# Shaping a nanobody against the RQC P-site tRNA stabilizing factor

Our target is the bacterial RQC P-site tRNA stabilizing factor: MRLDKYLKISRLIKRRTVANEACDAGRVLVNEQQVRASYQVKPGDIIEINMGTRAVRVEVLSVQENVGKNDAPLLYRLLR

Our starting nanobody is: QVQLVESGGGLVQAGGSLRLSCAVSGRTDSILIVGWFRQAPGKEREFVAGILWDEGTTYVADSAKGRFTISRDNAKNSVYLQMDSLKPEDTALYYCAAQLLFIPELVYLADVYAYWGQGTQVTVSS

This is the structural model for those sequences.
């Protein structure tokens, strides 16, 4: 699954276009590396997102399509 | 870009009410949350209330529960903070802010909000 799609279906970011722009701006890292929005996400990946002044880190738990709104947070684990 | 403009601040006696407005413009289709924060002199910026832009689910800080209500107007791209039973300790500069990232545990954290208004002053006299 593409990173921009994963960010949308997990409801971390509202739209794929916003996720794509964030990747291009270097605001999204996967395993500490800047990646393109086309990066293929896998379980265990560490995604770091910086849309404000503080970066947020999540671990990918599952890469599934057809996830309901209430189940979207189950796709990742917030890292502290 | 997203722009936020606060209004409705002012001077009010304790026990009084104010309604703050936040007009949101620009790329509003990227917004997940709008939140209200406040900062009193010498204190850190503090979460007051937040609302999910599309769904209308609200979050209210314990210090504001029962006194403050956050709402949105679907047609006007605006968010409101109704403040009732105001106390002198509510005196602060009030900001609205927009978050493009949604994690429920982080709704209260100012540092994850991407866009900020300039603030509107609320002063509650005893």
């Amino acid at each position: 699954m593409r990173l921009d799609k994963y960010l949308k279906i997990s409801r971390l970011i509202k739209r794929r276009t916003v996720a794509n722009e964030a990747c291009d701006a270097g605001r999204v890292l996967v395993n500490e590396q800047q990646v393109r929005a086309s990066y293929q996400v896998k379980p265990g990946d560490i995604i770091e997102i910086n849309m404000g002044t503080r970066a947020v880190r999540v671990e990918v738990l599952s890469v599934q399509e057809n996830v309901g709104k209430n189940d979207a947070p189950l796709l990742y684990r917030l890292l502290r | 870009q997203v722009q936020l403009v606060e209004s409705g601040g002012g001077l009010v006696q304790a026990g009084g009410s104010l309604r703050l407005s936040c007009a949101v413009s620009g790329r509003t289709d990227s917004i997940l949350i709008v939140g209200w924060f406040r900062q009193a002199p010498g204190k850190e910026r503090e979460f007051v209330a937040g609302i999910l832009w599309d769904e209308g689910t609200t979050y209210v800080a314990d210090s504001a529960k029962g006194r403050f209500t956050i709402s949105r107007d679907n047609a006007k791209n605006s968010v409101y903070l109704q403040m009732d039973s105001l106390k002198p300790e509510d005196t602060a500069l009030y900001y609205c802010a927009a978050q493009l990232l949604f994690i429920p545990e982080l709704v209260y954290l100012a540092d994850v909000y991407a866009y900020w208004g300039q603030g509107t002053q609320v002063t509650v006299s005893s």

The site has two characters. Target Arg11, Lys14 and Arg15 form a basic patch facing the binder's CDR1 and CDR2 loops. CDR3 lies across target Leu12, Ile49, Met51, Val56 and Leu78, a hydrophobic surface edged by Arg54.

Numbering runs sequentially along each chain. Every structure and binding effect here is computed, not measured.

## Leucine 32 to asparagine, isoleucine 103 to valine, alanine 114 to aspartate

We begin with Leu32 against target Ile13 and Lys14, Ile103 against target Leu12, Tyr76 and Leu78, and Ala114 grazing target Met51 and Gly52. The candidate is superior by the score and becomes the working design, our base for further substitutions.

Asn32 keeps only target Lys14, and Val103 only target Leu78. Asp114 rests on target Met51 and hydrogen-bonds to the Gly52 backbone. That bond may contribute, but we cannot credit any single substitution.

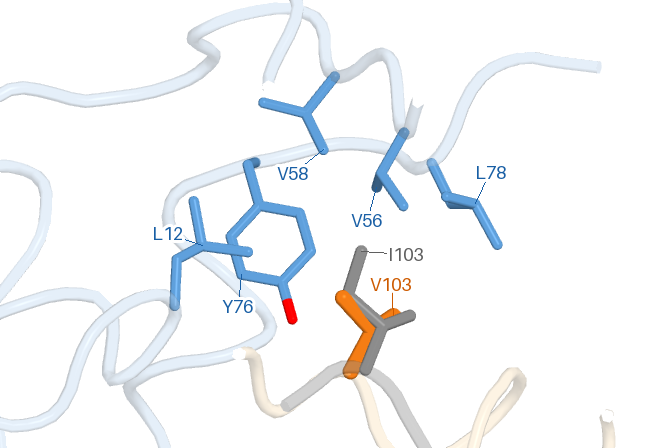
Isoleucine 103 (old, gray) to valine (new, orange), beside target Leu12, Tyr76 and Leu78 (blue). Here and below, any dashes link polar atoms that lie close in one sampled model; the text follows the consensus of the predictions, so the two can differ.

## Leucine 101 to valine

Leu101 sits among target Ile13, Ile49, Met51 and Val56. The predicted effect is neutral, so we keep leucine. Valine still reaches target Ile49 and Met51, and a new salt bridge from Asp111 to target Arg54 may offset the lost packing.

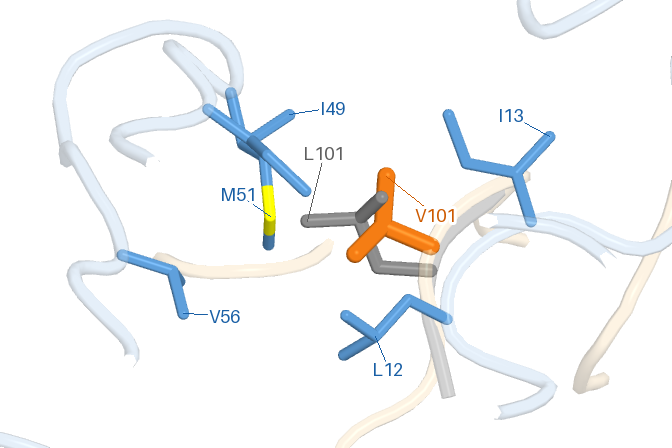
Leucine 101 to valine, among target Ile13, Ile49, Met51 and Val56.

## Isoleucine 31 to proline, aspartate 54 to asparagine, valine 103 to arginine

Target Lys14 makes a backbone hydrogen bond with binder Ile31 and a salt bridge with binder Asp54, while Val103 touches target Leu78. This combination is expected to hurt greatly, and no reliable binding arrangement emerges. Each substitution is suspect: proline constrains the backbone, asparagine removes a charge, and arginine brings one to a hydrophobic surface.

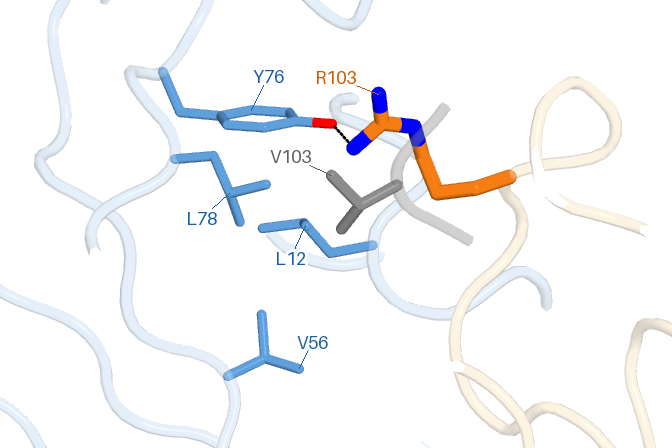
Valine 103 to arginine, near target Tyr76 and Leu78.

## Aspartate 54 to alanine, leucine 106 to phenylalanine

Asp54 pairs with target Lys14, and Leu106 lies against target Val56 and Leu78. By the score, this candidate is far inferior. Its placement is uncertain, and either lost charge or added bulk could be responsible.

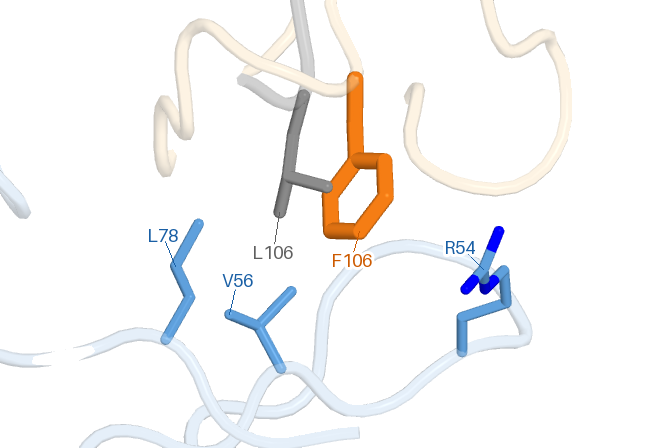
Leucine 106 to phenylalanine, beside target Arg54, Val56 and Leu78.

## Glutamate 55 to aspartate, aspartate 111 to serine

Glu55 forms salt bridges with target Arg11 and Lys69. Asp111 has a backbone hydrogen bond to target Thr53 and leans on target Arg54. The predicted effect is strongly negative.

Asp55 keeps only target Lys69. Ser111 bonds to the target backbone at Thr53 and Arg54 but loses the packing. Either loss might matter.

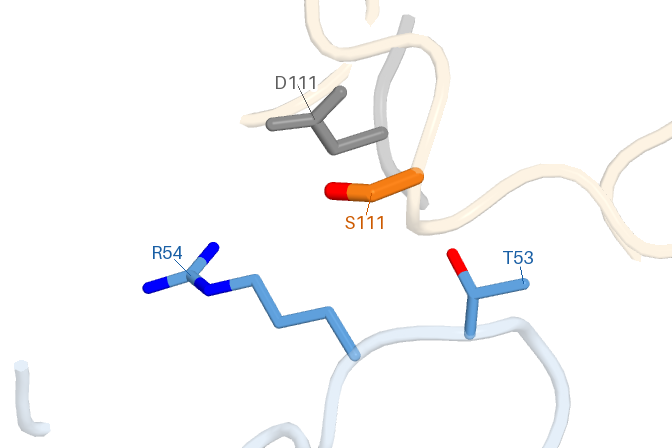
Aspartate 111 to serine, beside target Thr53 and Arg54.

## Glutamate 55 to aspartate

Now Glu55, the partner of target Arg11 and Lys69, is shortened alone. Little change is expected, and we retain glutamate. Aspartate keeps both salt bridges here, which points toward Ser111 as the previous candidate's main problem.

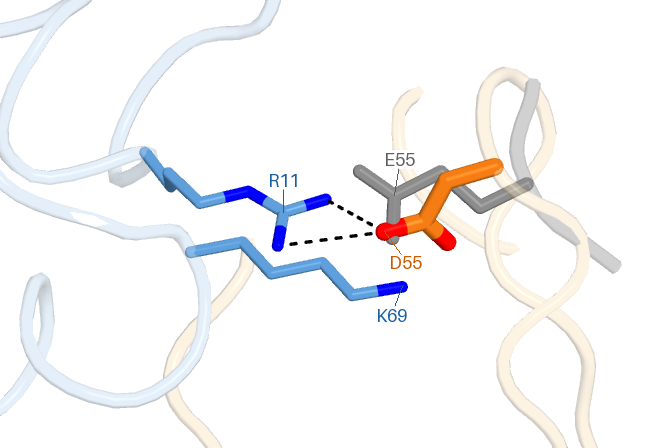
Glutamate 55 to aspartate, with target Arg11 and Lys69.

## Leucine 101 to lysine, phenylalanine 102 to isoleucine, aspartate 114 to tryptophan

Leu101 occupies the hydrophobic patch around target Ile49, Phe102 pairs backbones with target Leu12, and Asp114 meets target Met51 and Gly52. These substitutions are expected to hurt badly. The complex cannot be modelled with confidence. Burying lysine's charge is one plausible cause, though it is not isolated.

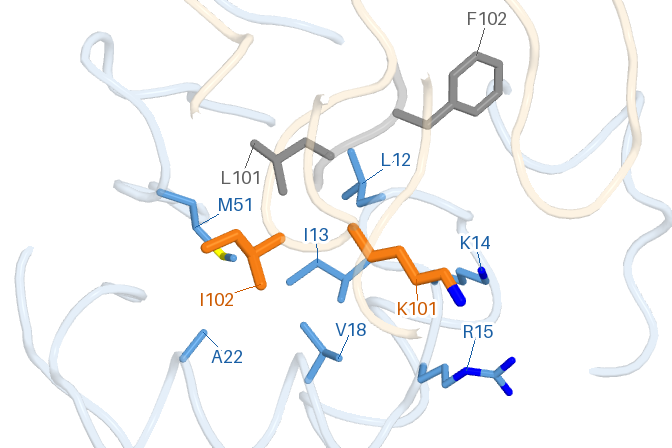
Leucine 101 to lysine and phenylalanine 102 to isoleucine, overlaid on the earlier pose near target Leu12, Ile13 and Met51.

## Aspartate 111 to threonine

We return to Asp111, which contacts target Thr53 and Arg54. The candidate is inferior by the score. Like serine, threonine makes backbone bonds but stops packing against target Arg54, suggesting that an acid suits this positive neighbor better than a hydroxyl does.

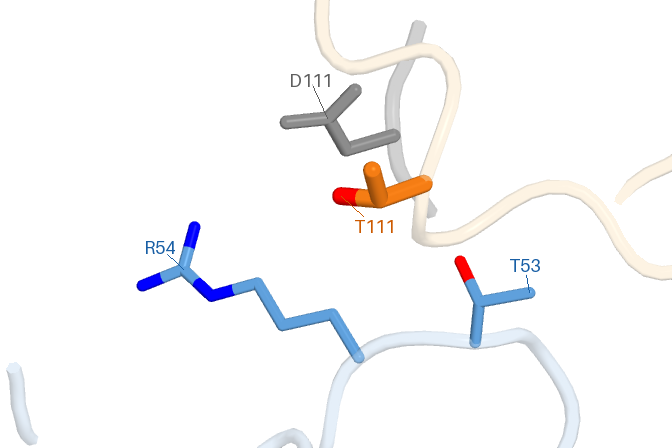
Aspartate 111 to threonine, beside target Thr53 and Arg54.

## Serine 30 to alanine, leucine 100 to valine

Ser30 touches target Val18, and Leu100 touches target Met51. The predicted effect is positive, and both substitutions enter the working design. The partners are unchanged, so contacts do not explain the gain, although nonpolar alanine may better suit target Val18.

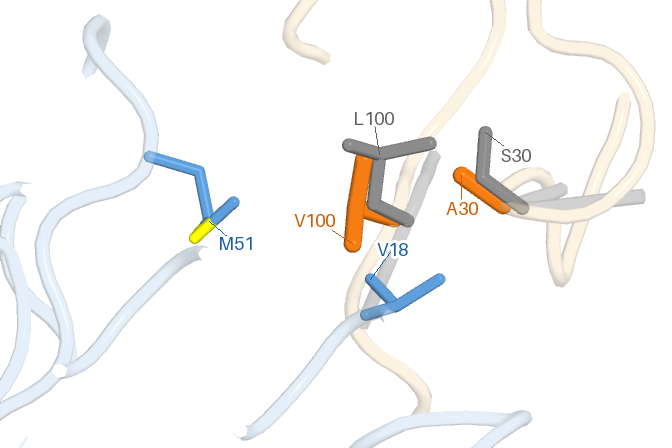
Serine 30 to alanine and leucine 100 to valine, with target Val18 and Met51.

## Aspartate 54 to proline

Asp54 rests against target Lys14 and pairs with its charge. Proline is expected to hurt severely. It only brushes that lysine, and binder Ile31 loses its hydrogen bond there too. The aspartate may hold the lysine in place for both loops.

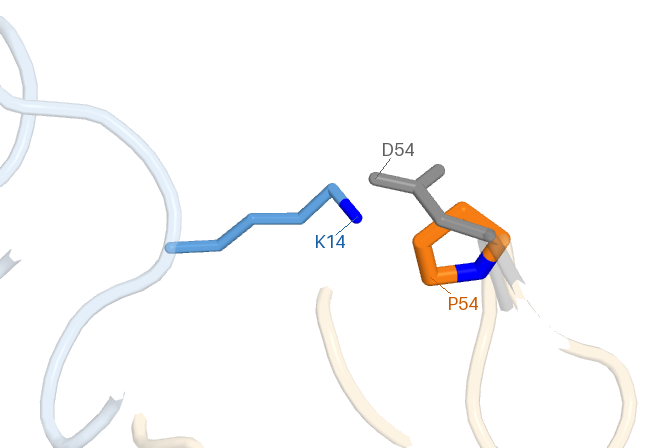
Aspartate 54 to proline, beside target Lys14.

## Valine 103 to glycine

Val103 lies against target Leu78. The candidate is far inferior by the score, with no dependable bound structure. Glycine removes the side chain and loosens the backbone, so this position probably needs some nonpolar bulk.

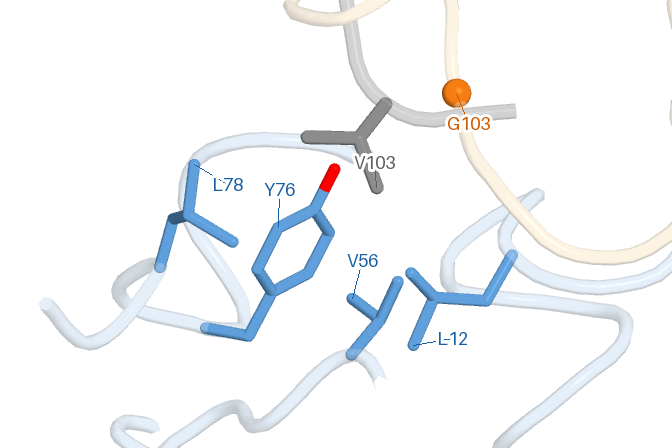
Valine 103 to glycine, overlaid on the earlier pose near target Tyr76 and Leu78.

## Glutamate 105 to leucine, leucine 106 to isoleucine

Glu105 skims target Leu78, while Leu106 covers target Val56 and Leu78. Here the predicted effect is sharply negative. The docking is too uncertain to explain why, but extra hydrophobicity is evidently no guarantee of improvement.

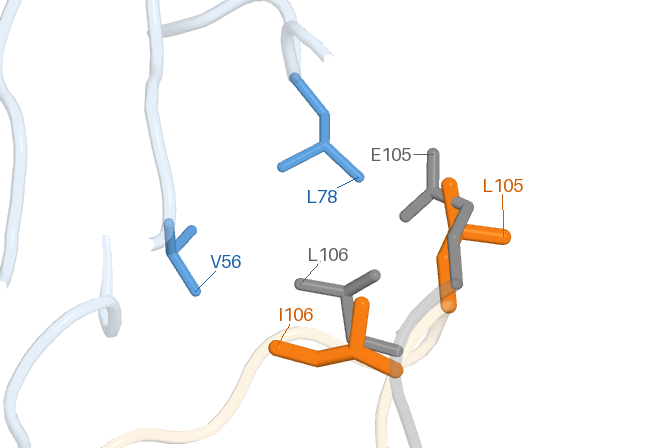
Glutamate 105 to leucine and leucine 106 to isoleucine, near target Val56 and Leu78.

## Isoleucine 31 to glutamate

Ile31 contributes a backbone hydrogen bond to target Lys14. Glutamate is expected to hurt greatly, and the binder finds no convincing placement. Since glutamate could make the same backbone bond, isoleucine's side chain may be supporting the loop's shape.

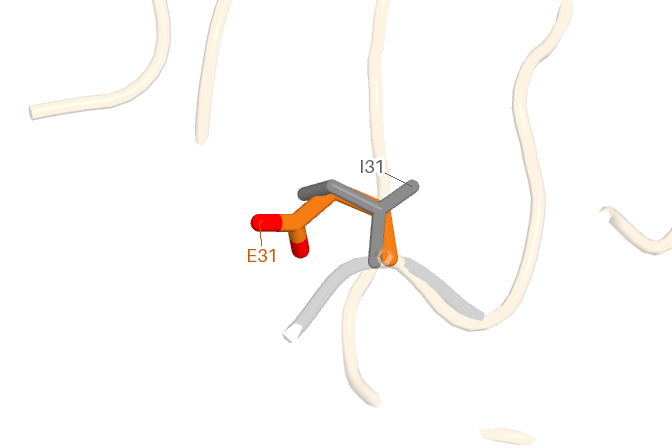
Isoleucine 31 to glutamate, with no target residue close enough to draw.

## Aspartate 29 to glutamate, leucine 101 to isoleucine, aspartate 111 to serine

Asp29 leans on target Arg15, Leu101 fills its hydrophobic patch, and Asp111 now pairs with target Arg54. By the score, the result is much inferior.

Glu29 scarcely reaches target Arg15, Ile101 loses target Val56, and Ser111 gives up the salt bridge. That fits the earlier results at 111, though all three may contribute.

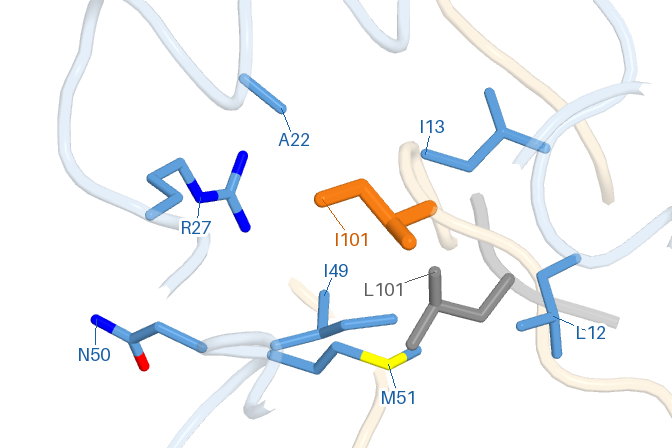
Leucine 101 to isoleucine, among target Ile13, Ile49 and Met51.

## Arginine 27 to serine, isoleucine 31 to serine, tyrosine 113 to tryptophan

Binder Arg27 pairs with target Glu21, Ile31 bonds to target Lys14, and Tyr113 grazes target Thr53. The predicted effect is large and negative. The salt bridge and hydrogen bond vanish, while Trp113 merely brushes target Gly52. A loosened CDR1 is a plausible explanation.

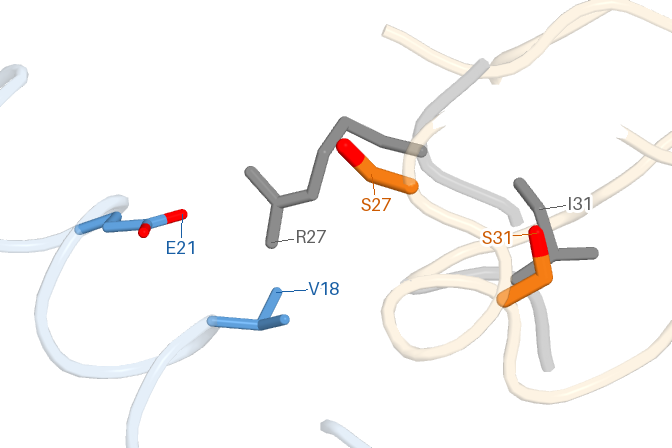
Arginine 27 to serine and isoleucine 31 to serine, with target Val18 and Glu21.

## Leucine 101 to valine, alongside Ala30 and Val100

Leu101 still touches target Ile13, Ile49, Met51 and Val56. This time valine is expected to help, and it joins the working design.

It keeps all those partners except Val56. Binder Gln99 replaces Val100 against target Met51, Glu105 settles on target Leu78, and Asp111 pairs backbones with target Thr53. The substitution was neutral earlier, so its value seems to depend on context, perhaps through a resettling of CDR3.

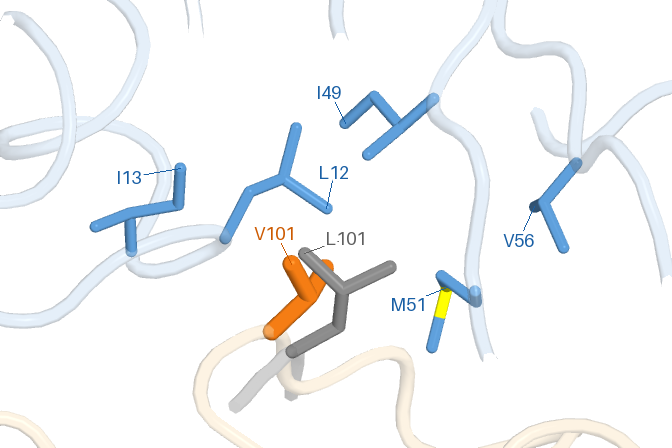
Leucine 101 to valine, among target Ile13, Ile49, Met51 and Val56.

## Leucine 106 to phenylalanine

Leu106 sits against target Val56 and Leu78. The candidate is far inferior by the score. Phenylalanine touches the same pair, so the contacts offer no explanation, though its rigid ring may fit less well.

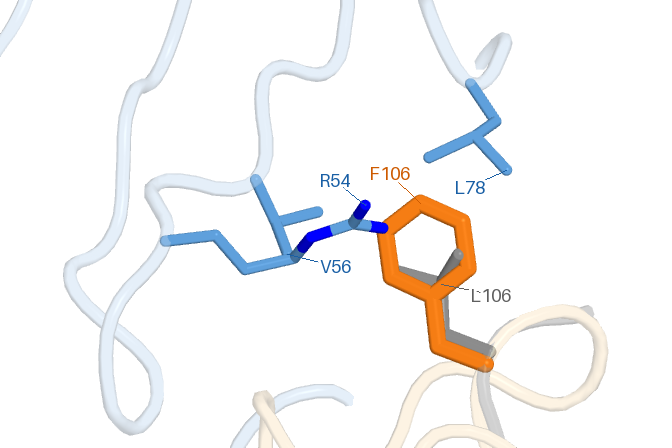
Leucine 106 to phenylalanine, beside target Arg54, Val56 and Leu78.

## What this target wants

The best design carries Ala30, Asn32, Val100, Val101, Val103 and Asp114. It is far superior to the start by the score, with a confidently predicted interface: QVQLVESGGGLVQAGGSLRLSCAVSGRTDAINIVGWFRQAPGKEREFVAGILWDEGTTYVADSAKGRFTISRDNAKNSVYLQMDSLKPEDTALYYCAAQVVFVPELVYLADVYDYWGQGTQVTVSS

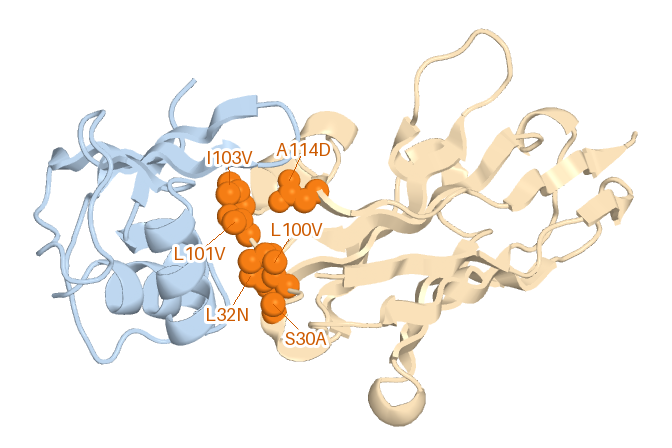
The whole complex, with the target pale blue, the binder pale orange and substituted side chains as orange spheres.

The predictions favor complementary charges around a hydrophobic center. Binder Asp54 and Asp111, facing target Lys14 and Arg54, have the clearest support. Either acid serves at 55, near target Arg11. Binder Arg27 and Asp29 pair with target Glu21 and Arg15, though neither is tested alone.

In the center, they favor modest aliphatic side chains: valine at 101 against target Ile13, Ile49 and Met51 once Ala30 and Val100 are present, valine at 103 against target Leu78, and leucine at 106 against target Val56 and Leu78. The favored design also keeps backbone bonds from Ile31 and Phe102 to target Lys14 and Leu12, while Asp114 engages target Gly52 and the target's own Arg27.

They disfavor neutralizing 54 or 111, replacing Ile31, stripping 103 to glycine and putting phenylalanine at 106. Positive charge at 101 or 103 also looks unfavorable, though that evidence comes only from combined substitutions.